Scientist: The target is a bacterial FCP1 homology domain-containing protein, with this sequence: MNIYLDIDGVILANDIQEAKHSKEFIKYLTDNHNVYWLTTHCKGDAEYTVNFVSRYFDPETIELLKKIKPTNWDTLKTEAIDFDKPFLWFDDQLFDSEKDELDCRNLLDSWIEIDLSKNVDQLKDLIENFPSKSNG

The starting nanobody, numbered sequentially along its chain, is: QVQLVESGGGLVRTGGSLRLSCAASGSNVSIEVAKWYRQAPGLQREWIATISKLGNVSYASSVEGRFTGSRENEETVYLYLNNLEPEDTAVYYCEVYIRSLDADYWGQGTQVTVSS

Predicted complex (target, then binder):
């Protein structure tokens, strides 16, 4: 399925370090799904996005990040989502307008809220019990 | 203008220990992320450790349990090398990201030689 992945608060913890289990999580996603950046750090240029994060990530994780595809959006991240295909969106926080766009399509459950301050092991838990609600 | 200096290398016997230091100097210098690498003659540069702004450290599997990274302050990080073996002989480098300058800096390297 399509996976839309944010950076801040999801794979980059506290804006300053690689999140716990991020390498395993990214490997799982890229091995099994179509993974796209959906982040303020990517506006059509995946090479820029990887260069931005490379300083904070272990070199082994950086090699996995290079497999993630870019998105292009202007104001809202929902502009880049292909609503005609099953998807999950991993993000720590959505704007109210983004939540409304999902909710009016009955797709709010496609947003998987990440909160590493509440559960530091959340990325590992997601690997072990991966969500399937958007598939039906 | 930023200068980055590694120090603390030297000749040590197998089983010995060393503390490597990586210090950045210049106006308004603060290390956002530091990474330690090493390069033995004829081999590719190998990543060893990443030290975050808050002092959390991740390690390559080859050194985990023997090497310890730490942050002294915003300008200086360390790498403690314990239980050294001849295979640890290499030039050790640090790379730092300075966020205020949006630039990466490398030191000149410090030689570690482990004798049997």
């Amino acid at each position: 399925m399509n996976i839309y992945l944010d950076i801040d608060g999801v794979i980059l913890a506290n804006d300053i370090q690689e999140a716990k289990h991020s390498k395993e999580f990214i490997k799982y996603l890229t091995d099994n799904h179509n993974v796209y950046w959906l982040t303020t750090h990517c506006k059509g240029d995946a090479e820029y996005t990887v260069n931005f994060v490379s300083r904070y990530f272990d070199p082994e994780t950086i090699e996995l990040l290079k497999k993630i595809k870019p998105t292009n959006w202007d104001t809202l991240k929902t502009e880049a989502i292909d609503f005609d295909k099953p998807f999950l969106w991993f993000d720590d926080q959505l704007f109210d307008s983004e939540k409304d766009e999902l909710d009016c399509r009955n797709l709010l459950d496609s947003w998987i809220e990440i909160d590493l301050s509440k559960n530091v092991d959340q990325l590992k838990d997601l690997i072990e019990n991966f969500p399937s609600k958007s598939n039906g | 203008q930023v200068q980055l200096v590694e120090s603390g290398g030297g000749l040590v016997r197998t089983g010995g220990s060393l503390r490597l230091s990586c210090a950045a100097s210049g106006s308004n210098v603060s290390i956002e992320v530091a990474k330690w690498y090493r390069q033995a003659p004829g081999l590719q540069r190998e990543w060893i450790a990443t030290i975050s702004k808050l002092g959390n450290v991740s390690y390559a599997s080859s050194v985990e349990g023997r090497f310890t990274g730490s942050r002294e302050n915003e300008e200086t990080v360390y790498l403690y090398l314990n239980n050294l073996e001849p295979e640890d002989t290499a030039v050790y480098y640090c790379e730092v990201y300075i966020r205020s300058l949006d630039a990466d800096y490398w030191g000149q390297g410090t030689q570690v030689t482990v004798s049997s």

Colleague: All structures and outcomes here are computed predictions, not measurements.

Scientist: What happens with Val33 to Met in the binder's CDR1 and Lys53 to Tyr in CDR2?

Colleague: The pair is predicted to impair binding severely. In the parent, Val33 rests against target Tyr56 and Lys53 against target Ile16. Bulkier side chains may not fit there, but the variant has no reliable pose to show which is responsible.

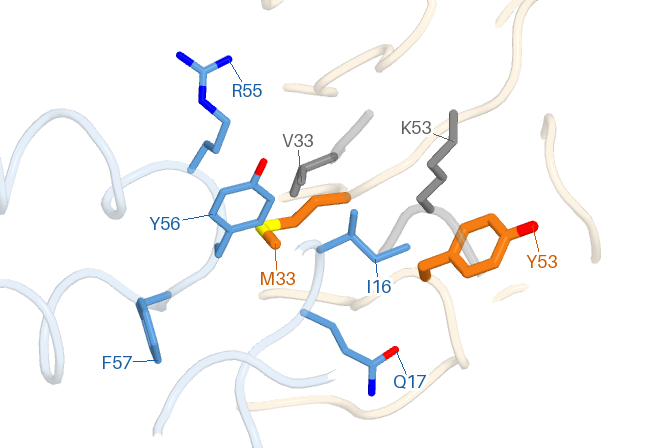
Binder Val33 to Met and Lys53 to Tyr near target Ile16 and Tyr56, with old side chains gray, new ones orange and target residues blue. These views use one predicted model apiece and draw its polar contacts as dashes; the text counts only contacts that most of the models share.

Scientist: How about Tyr97 to Val, in CDR3?

Colleague: That is expected to reduce affinity sharply. Binder Tyr97 lies against target Arg55, and without it the nanobody cannot be placed with confidence. An aromatic ring offers arginine a broad surface, which a short, branched valine probably cannot replace.

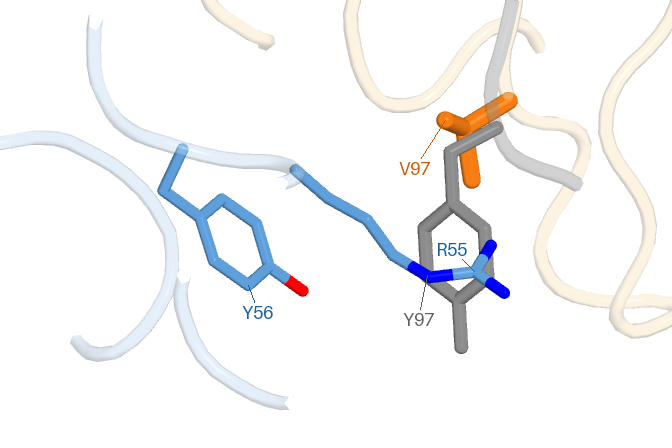
Binder Tyr97 to Val beside target Arg55 and Tyr56.

Scientist: And Tyr97 to Asn with Asp104 to Asn, both in CDR3?

Colleague: Together they are predicted to destabilize the complex greatly. Both original residues touch target Arg55, and Asp104 forms a salt bridge with it. No dependable pose emerges, but removing both the ring and the charge plausibly leaves that arginine poorly held.

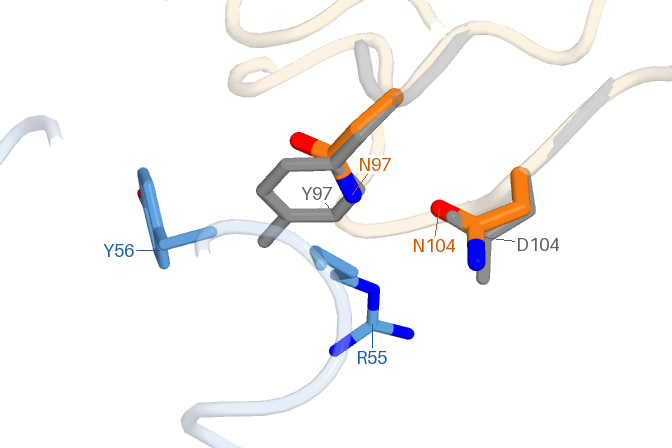
Binder Tyr97 to Asn and Asp104 to Asn, overlaid on the parent's pose near target Arg55 and Tyr56.

Scientist: What about Val33 to Asp in CDR1 with Asp102 to Glu in CDR3?

Colleague: This variant is predicted to diminish binding greatly, so the starting design remains the parent. Binder Val33 touches target Tyr56, while Asp102 pairs with target Arg55. Burying a charge beside the ring may be costly, or the longer glutamate may misalign the salt bridge. The pose is too uncertain to tell.

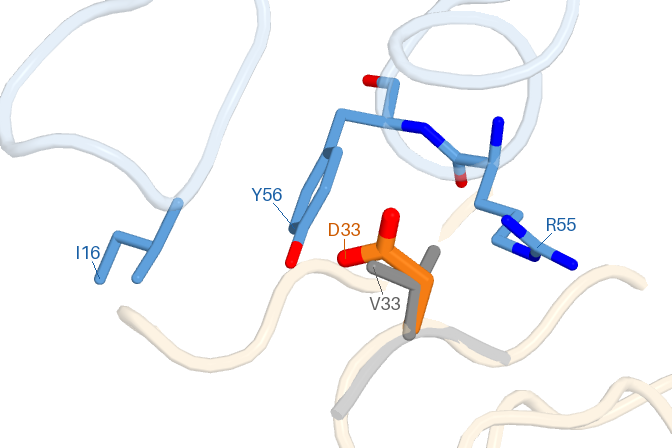
Binder Val33 to Asp, overlaid on the parent's pose near target Ile16, Arg55 and Tyr56.

Scientist: What do Asn56 to Tyr and Ser58 to Asp do in CDR2?

Colleague: They are predicted to improve binding, and both carry forward. Binder position 56 trades a hydrogen bond with target Gln17 for packing and a hydrogen bond with target Glu18. Binder position 58 gives up its hydrogen bond to target Asp58 and gains a salt bridge to target Lys23, although its negative charge now sits near the target's Glu18 and Asp58.

Elsewhere, binder Lys35 gains contact with target Arg55, binder Arg99 bonds to the backbone of target Asp15, and binder Thr50 loses its bond to target Asp58. The gains apparently outweigh the costs, though neither substitution can be credited alone.

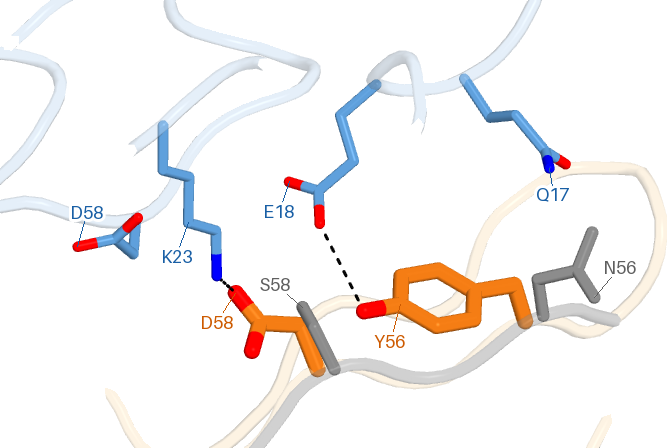
Binder Asn56 to Tyr and Ser58 to Asp among target Gln17, Glu18, Lys23 and Asp58.

Scientist: On that parent, what of Lys35 to Asn in CDR1 and Asp104 to Leu in CDR3?

Colleague: These are expected to reduce affinity drastically, with no convincing pose. Binder Lys35 hydrogen bonds to the backbone of target Ser54 and Phe57, which asparagine is probably too short to reach. Leucine, being uncharged, cannot reproduce the salt bridge from Asp104 to target Arg55.

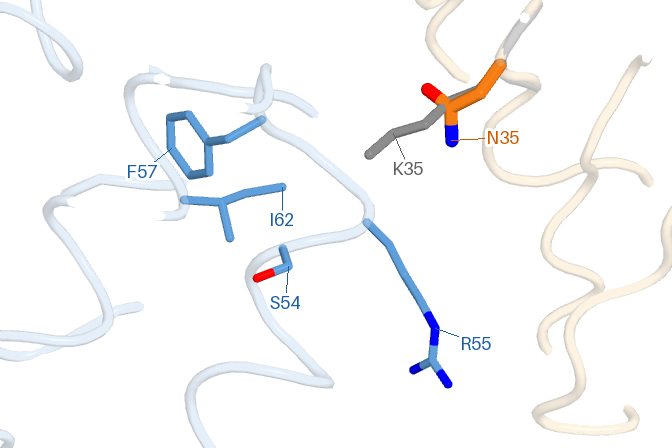
Binder Lys35 to Asn, overlaid on the parent's pose near target Ser54, Arg55 and Phe57.

Scientist: And Leu54 to His, in CDR2?

Colleague: Predicted binding is essentially unchanged, and the parent stays. Leucine leans on target Ile16, whereas histidine leans on neighboring Asp15. One contact with this target loop seems to be exchanged for another of similar worth.

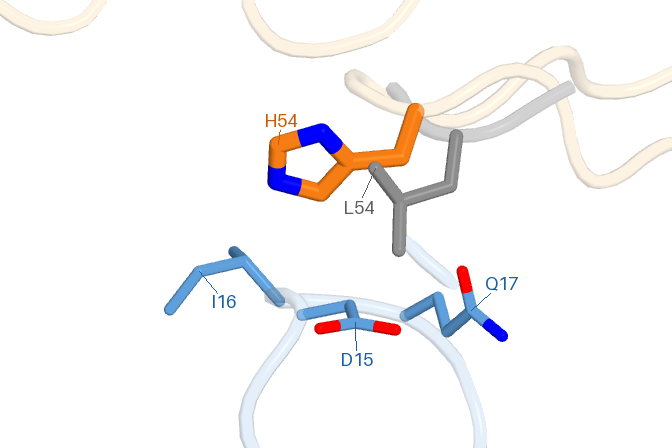
Binder Leu54 to His beside target Asp15, Ile16 and Gln17.

Scientist: How does Glu32 to Met in CDR1 fare with Arg99 to Tyr in CDR3?

Colleague: The combination is predicted to destabilize the complex severely. Binder Glu32 touches and hydrogen bonds to target Tyr56, and Arg99 bonds to the backbone of target Asp15. Methionine is a poor hydrogen bond partner and tyrosine lacks arginine's flexible reach, so both bonds may be lost, though there is no trustworthy pose to check.

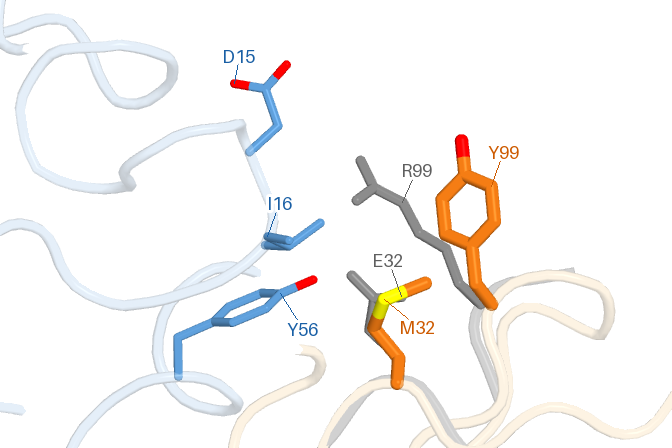
Binder Glu32 to Met and Arg99 to Tyr, overlaid on the parent's pose near target Asp15, Ile16 and Tyr56.

Scientist: What about the binder's Tyr56 to Arg, in CDR2?

Colleague: It is predicted to diminish binding, so tyrosine stays. Arginine still lies against target Glu18 and replaces the hydrogen bond with a salt bridge. That looks attractive, and the contacts do not explain the decline.

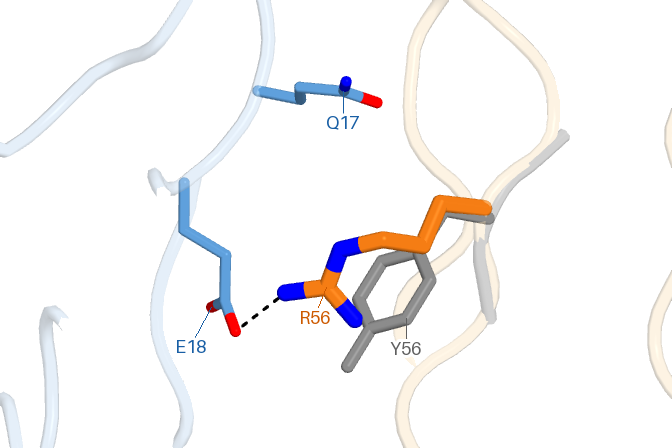
Binder Tyr56 to Arg beside target Gln17 and Glu18.

Scientist: What about Leu54 to Thr, in the same loop?

Colleague: This substitution is expected to enhance affinity, and it joins the parent. Threonine keeps leucine's contact with target Ile16 and adds a hydrogen bond to target Gln17. Its methyl and hydroxyl groups seem suited to these adjacent nonpolar and polar residues. Binder Tyr56 also settles against target Gln17, and binder Asp58 against target Glu18.

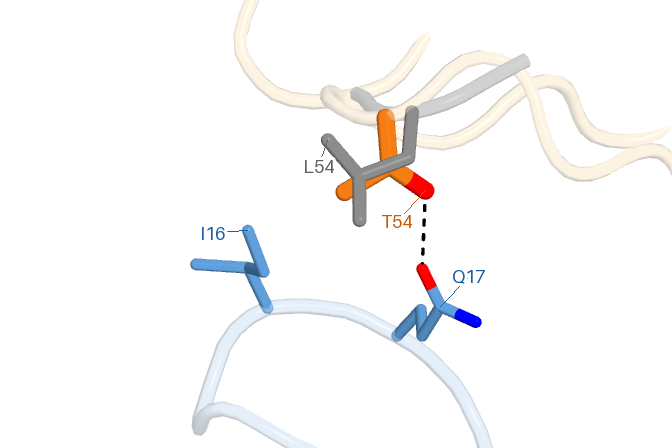
Binder Leu54 to Thr beside target Ile16 and Gln17.

Scientist: Suppose the binder's CDR2 takes Tyr56 to Asn and Asp58 to Lys.

Colleague: That variant is predicted to impair binding and is set aside. Lys58 forms salt bridges with target Glu18 and Asp58, but faces a like charge in target Lys23, the aspartate's former partner. Asn56 bonds to target Gln17 instead of Glu18, and binder Thr54 loses its hold on target Ile16 and Gln17. Those costs may outweigh the new charge pairs.

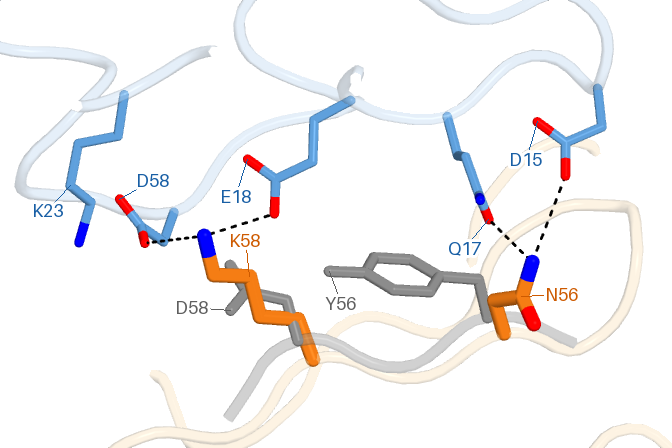
Binder Tyr56 to Asn and Asp58 to Lys among target Gln17, Glu18, Lys23 and Asp58.

Scientist: And Ser52 to Tyr in CDR2 with Asp102 to Asn in CDR3?

Colleague: Expected affinity stays about level, so neither is kept. Serine's hydrogen bond to target Gln17 gives way to a ring that touches target Gln17, Glu18 and Tyr56, with bonds to Glu18 and the Tyr56 backbone. However, binder Tyr56 loses its bond to target Glu18, and position 102 holds target Arg55 by a hydrogen bond in place of a salt bridge. Gains and losses may cancel.

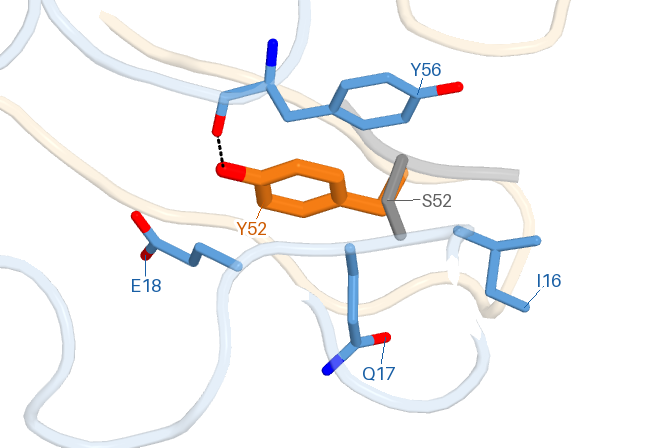
Binder Ser52 to Tyr among target Ile16, Gln17, Glu18 and Tyr56.

Scientist: What does Thr50 to Phe do in CDR2?

Colleague: It is predicted to destabilize the complex greatly, leaving no well-defined pose. Threonine only grazes target Arg55, Tyr56 and Phe57. Light contact need not mean spare room, and a phenyl ring probably crowds this spot.

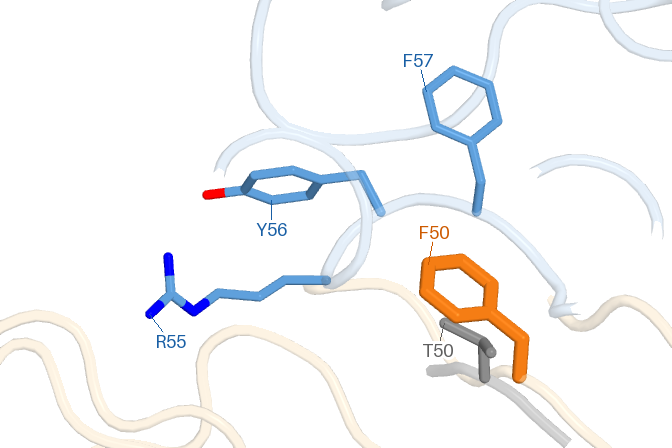
Binder Thr50 to Phe near target Arg55, Tyr56 and Phe57.

Scientist: How about Ser52 to Tyr with Asp58 to Lys, both in the binder's CDR2?

Colleague: This pairing is predicted to boost binding and becomes the parent. In place of serine's bond to target Gln17, Tyr52 nestles against target Gln17, Glu18 and Tyr56 and bonds to that tyrosine's backbone. Lys58 gives up the salt bridge to target Lys23 but pairs with target Glu18 and Asp58, where aspartate faced like charges. Binder Tyr56 lets go of target Glu18.

Each substitution appeared earlier with a different partner and brought no gain. Keeping binder Asp102 and Tyr56 may make the difference, or the two new residues may cooperate.

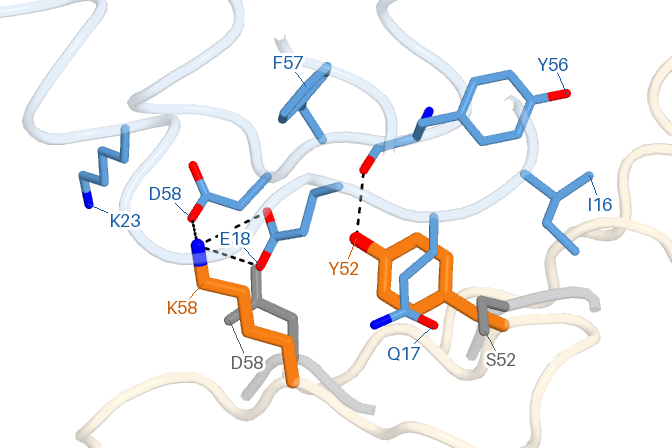
Binder Ser52 to Tyr and Asp58 to Lys among target Gln17, Glu18, Lys23, Tyr56 and Asp58.

Scientist: What follows from Tyr97 to Trp and Asp104 to His in CDR3?

Colleague: They are expected to reduce affinity steeply. Tryptophan lies against target Arg55 as tyrosine does, but histidine makes no lasting contact with the target. The lost salt bridge from Asp104 to that arginine is a likely cause, although the larger ring may contribute.

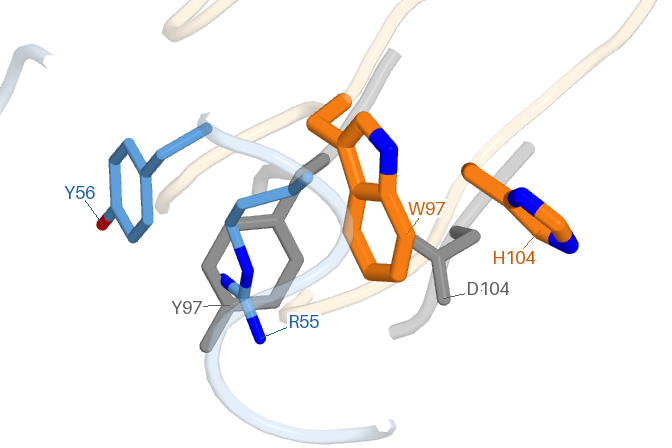
Binder Tyr97 to Trp and Asp104 to His beside target Arg55 and Tyr56.

Scientist: And Tyr52 to Thr in CDR2 with Arg99 to Phe in CDR3?

Colleague: Those are predicted to impair binding heavily. Thr52 merely brushes target Ile16, giving up the ring's contacts with target Gln17, Glu18 and Tyr56. Phe99 loses the bond to the backbone of target Asp15 and finds no stable replacement. Binder Lys53 regains target Ile16, and binder Tyr56 its bond to target Glu18, but that appears insufficient.

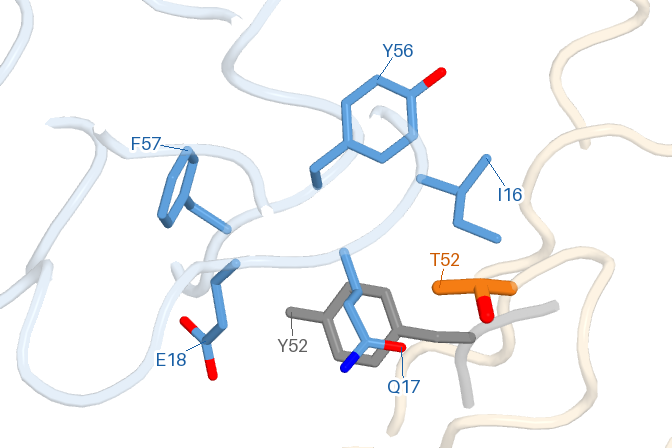
Binder Tyr52 to Thr near target Ile16, Gln17, Glu18 and Tyr56.

Scientist: Which design comes out best overall?

Colleague: The one that differs from the starting nanobody by Ser52 to Tyr, Leu54 to Thr, Asn56 to Tyr and Ser58 to Lys, all in CDR2. Together these are predicted to improve binding greatly, with moderate confidence in the modelled interface. Its sequence is: QVQLVESGGGLVRTGGSLRLSCAASGSNVSIEVAKWYRQAPGLQREWIATIYKTGYVKYASSVEGRFTGSRENEETVYLYLNNLEPEDTAVYYCEVYIRSLDADYWGQGTQVTVSS

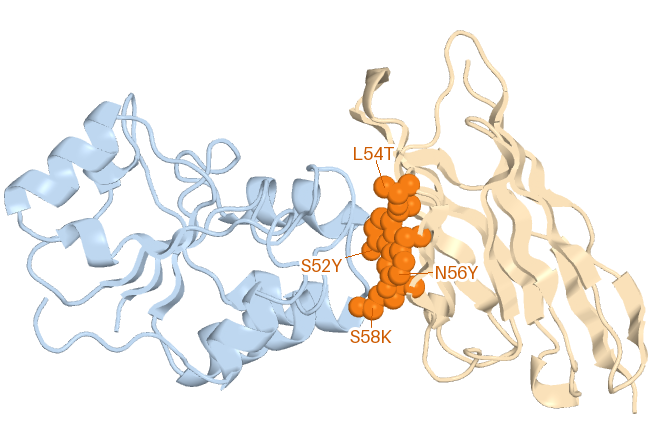
The final complex, with the target pale blue, the binder pale orange and side chains that differ from the start as orange spheres.

Scientist: So what does this target want from a binder?

Colleague: The predictions favor surrounding target Arg55 with an aromatic ring and negative charges, supplied by binder Tyr97, Asp102 and Asp104. They also favor keeping the binder's polar Glu32 and small, nonpolar Val33 against target Tyr56, and its long hydrogen bond donors, Lys35 and Arg99, on the target's backbone. Of these, only Tyr97 is changed alone, so the case for the others rests on paired substitutions.

In CDR2, the favored combination has tyrosines at 52 and 56 against target Gln17, a small hydroxyl-bearing residue at 54 spanning target Ile16 and Gln17, and lysine at 58 pairing with target Glu18 and Asp58. The binder's framework Trp47, never varied, rests on target Asp58 and Pro59.

The predictions argue against a bulky ring at binder position 50, arginine at 56, and removing the ring at 97 or the charge at 104. They favor judging a new salt bridge together with the packing and hydrogen bonds it displaces.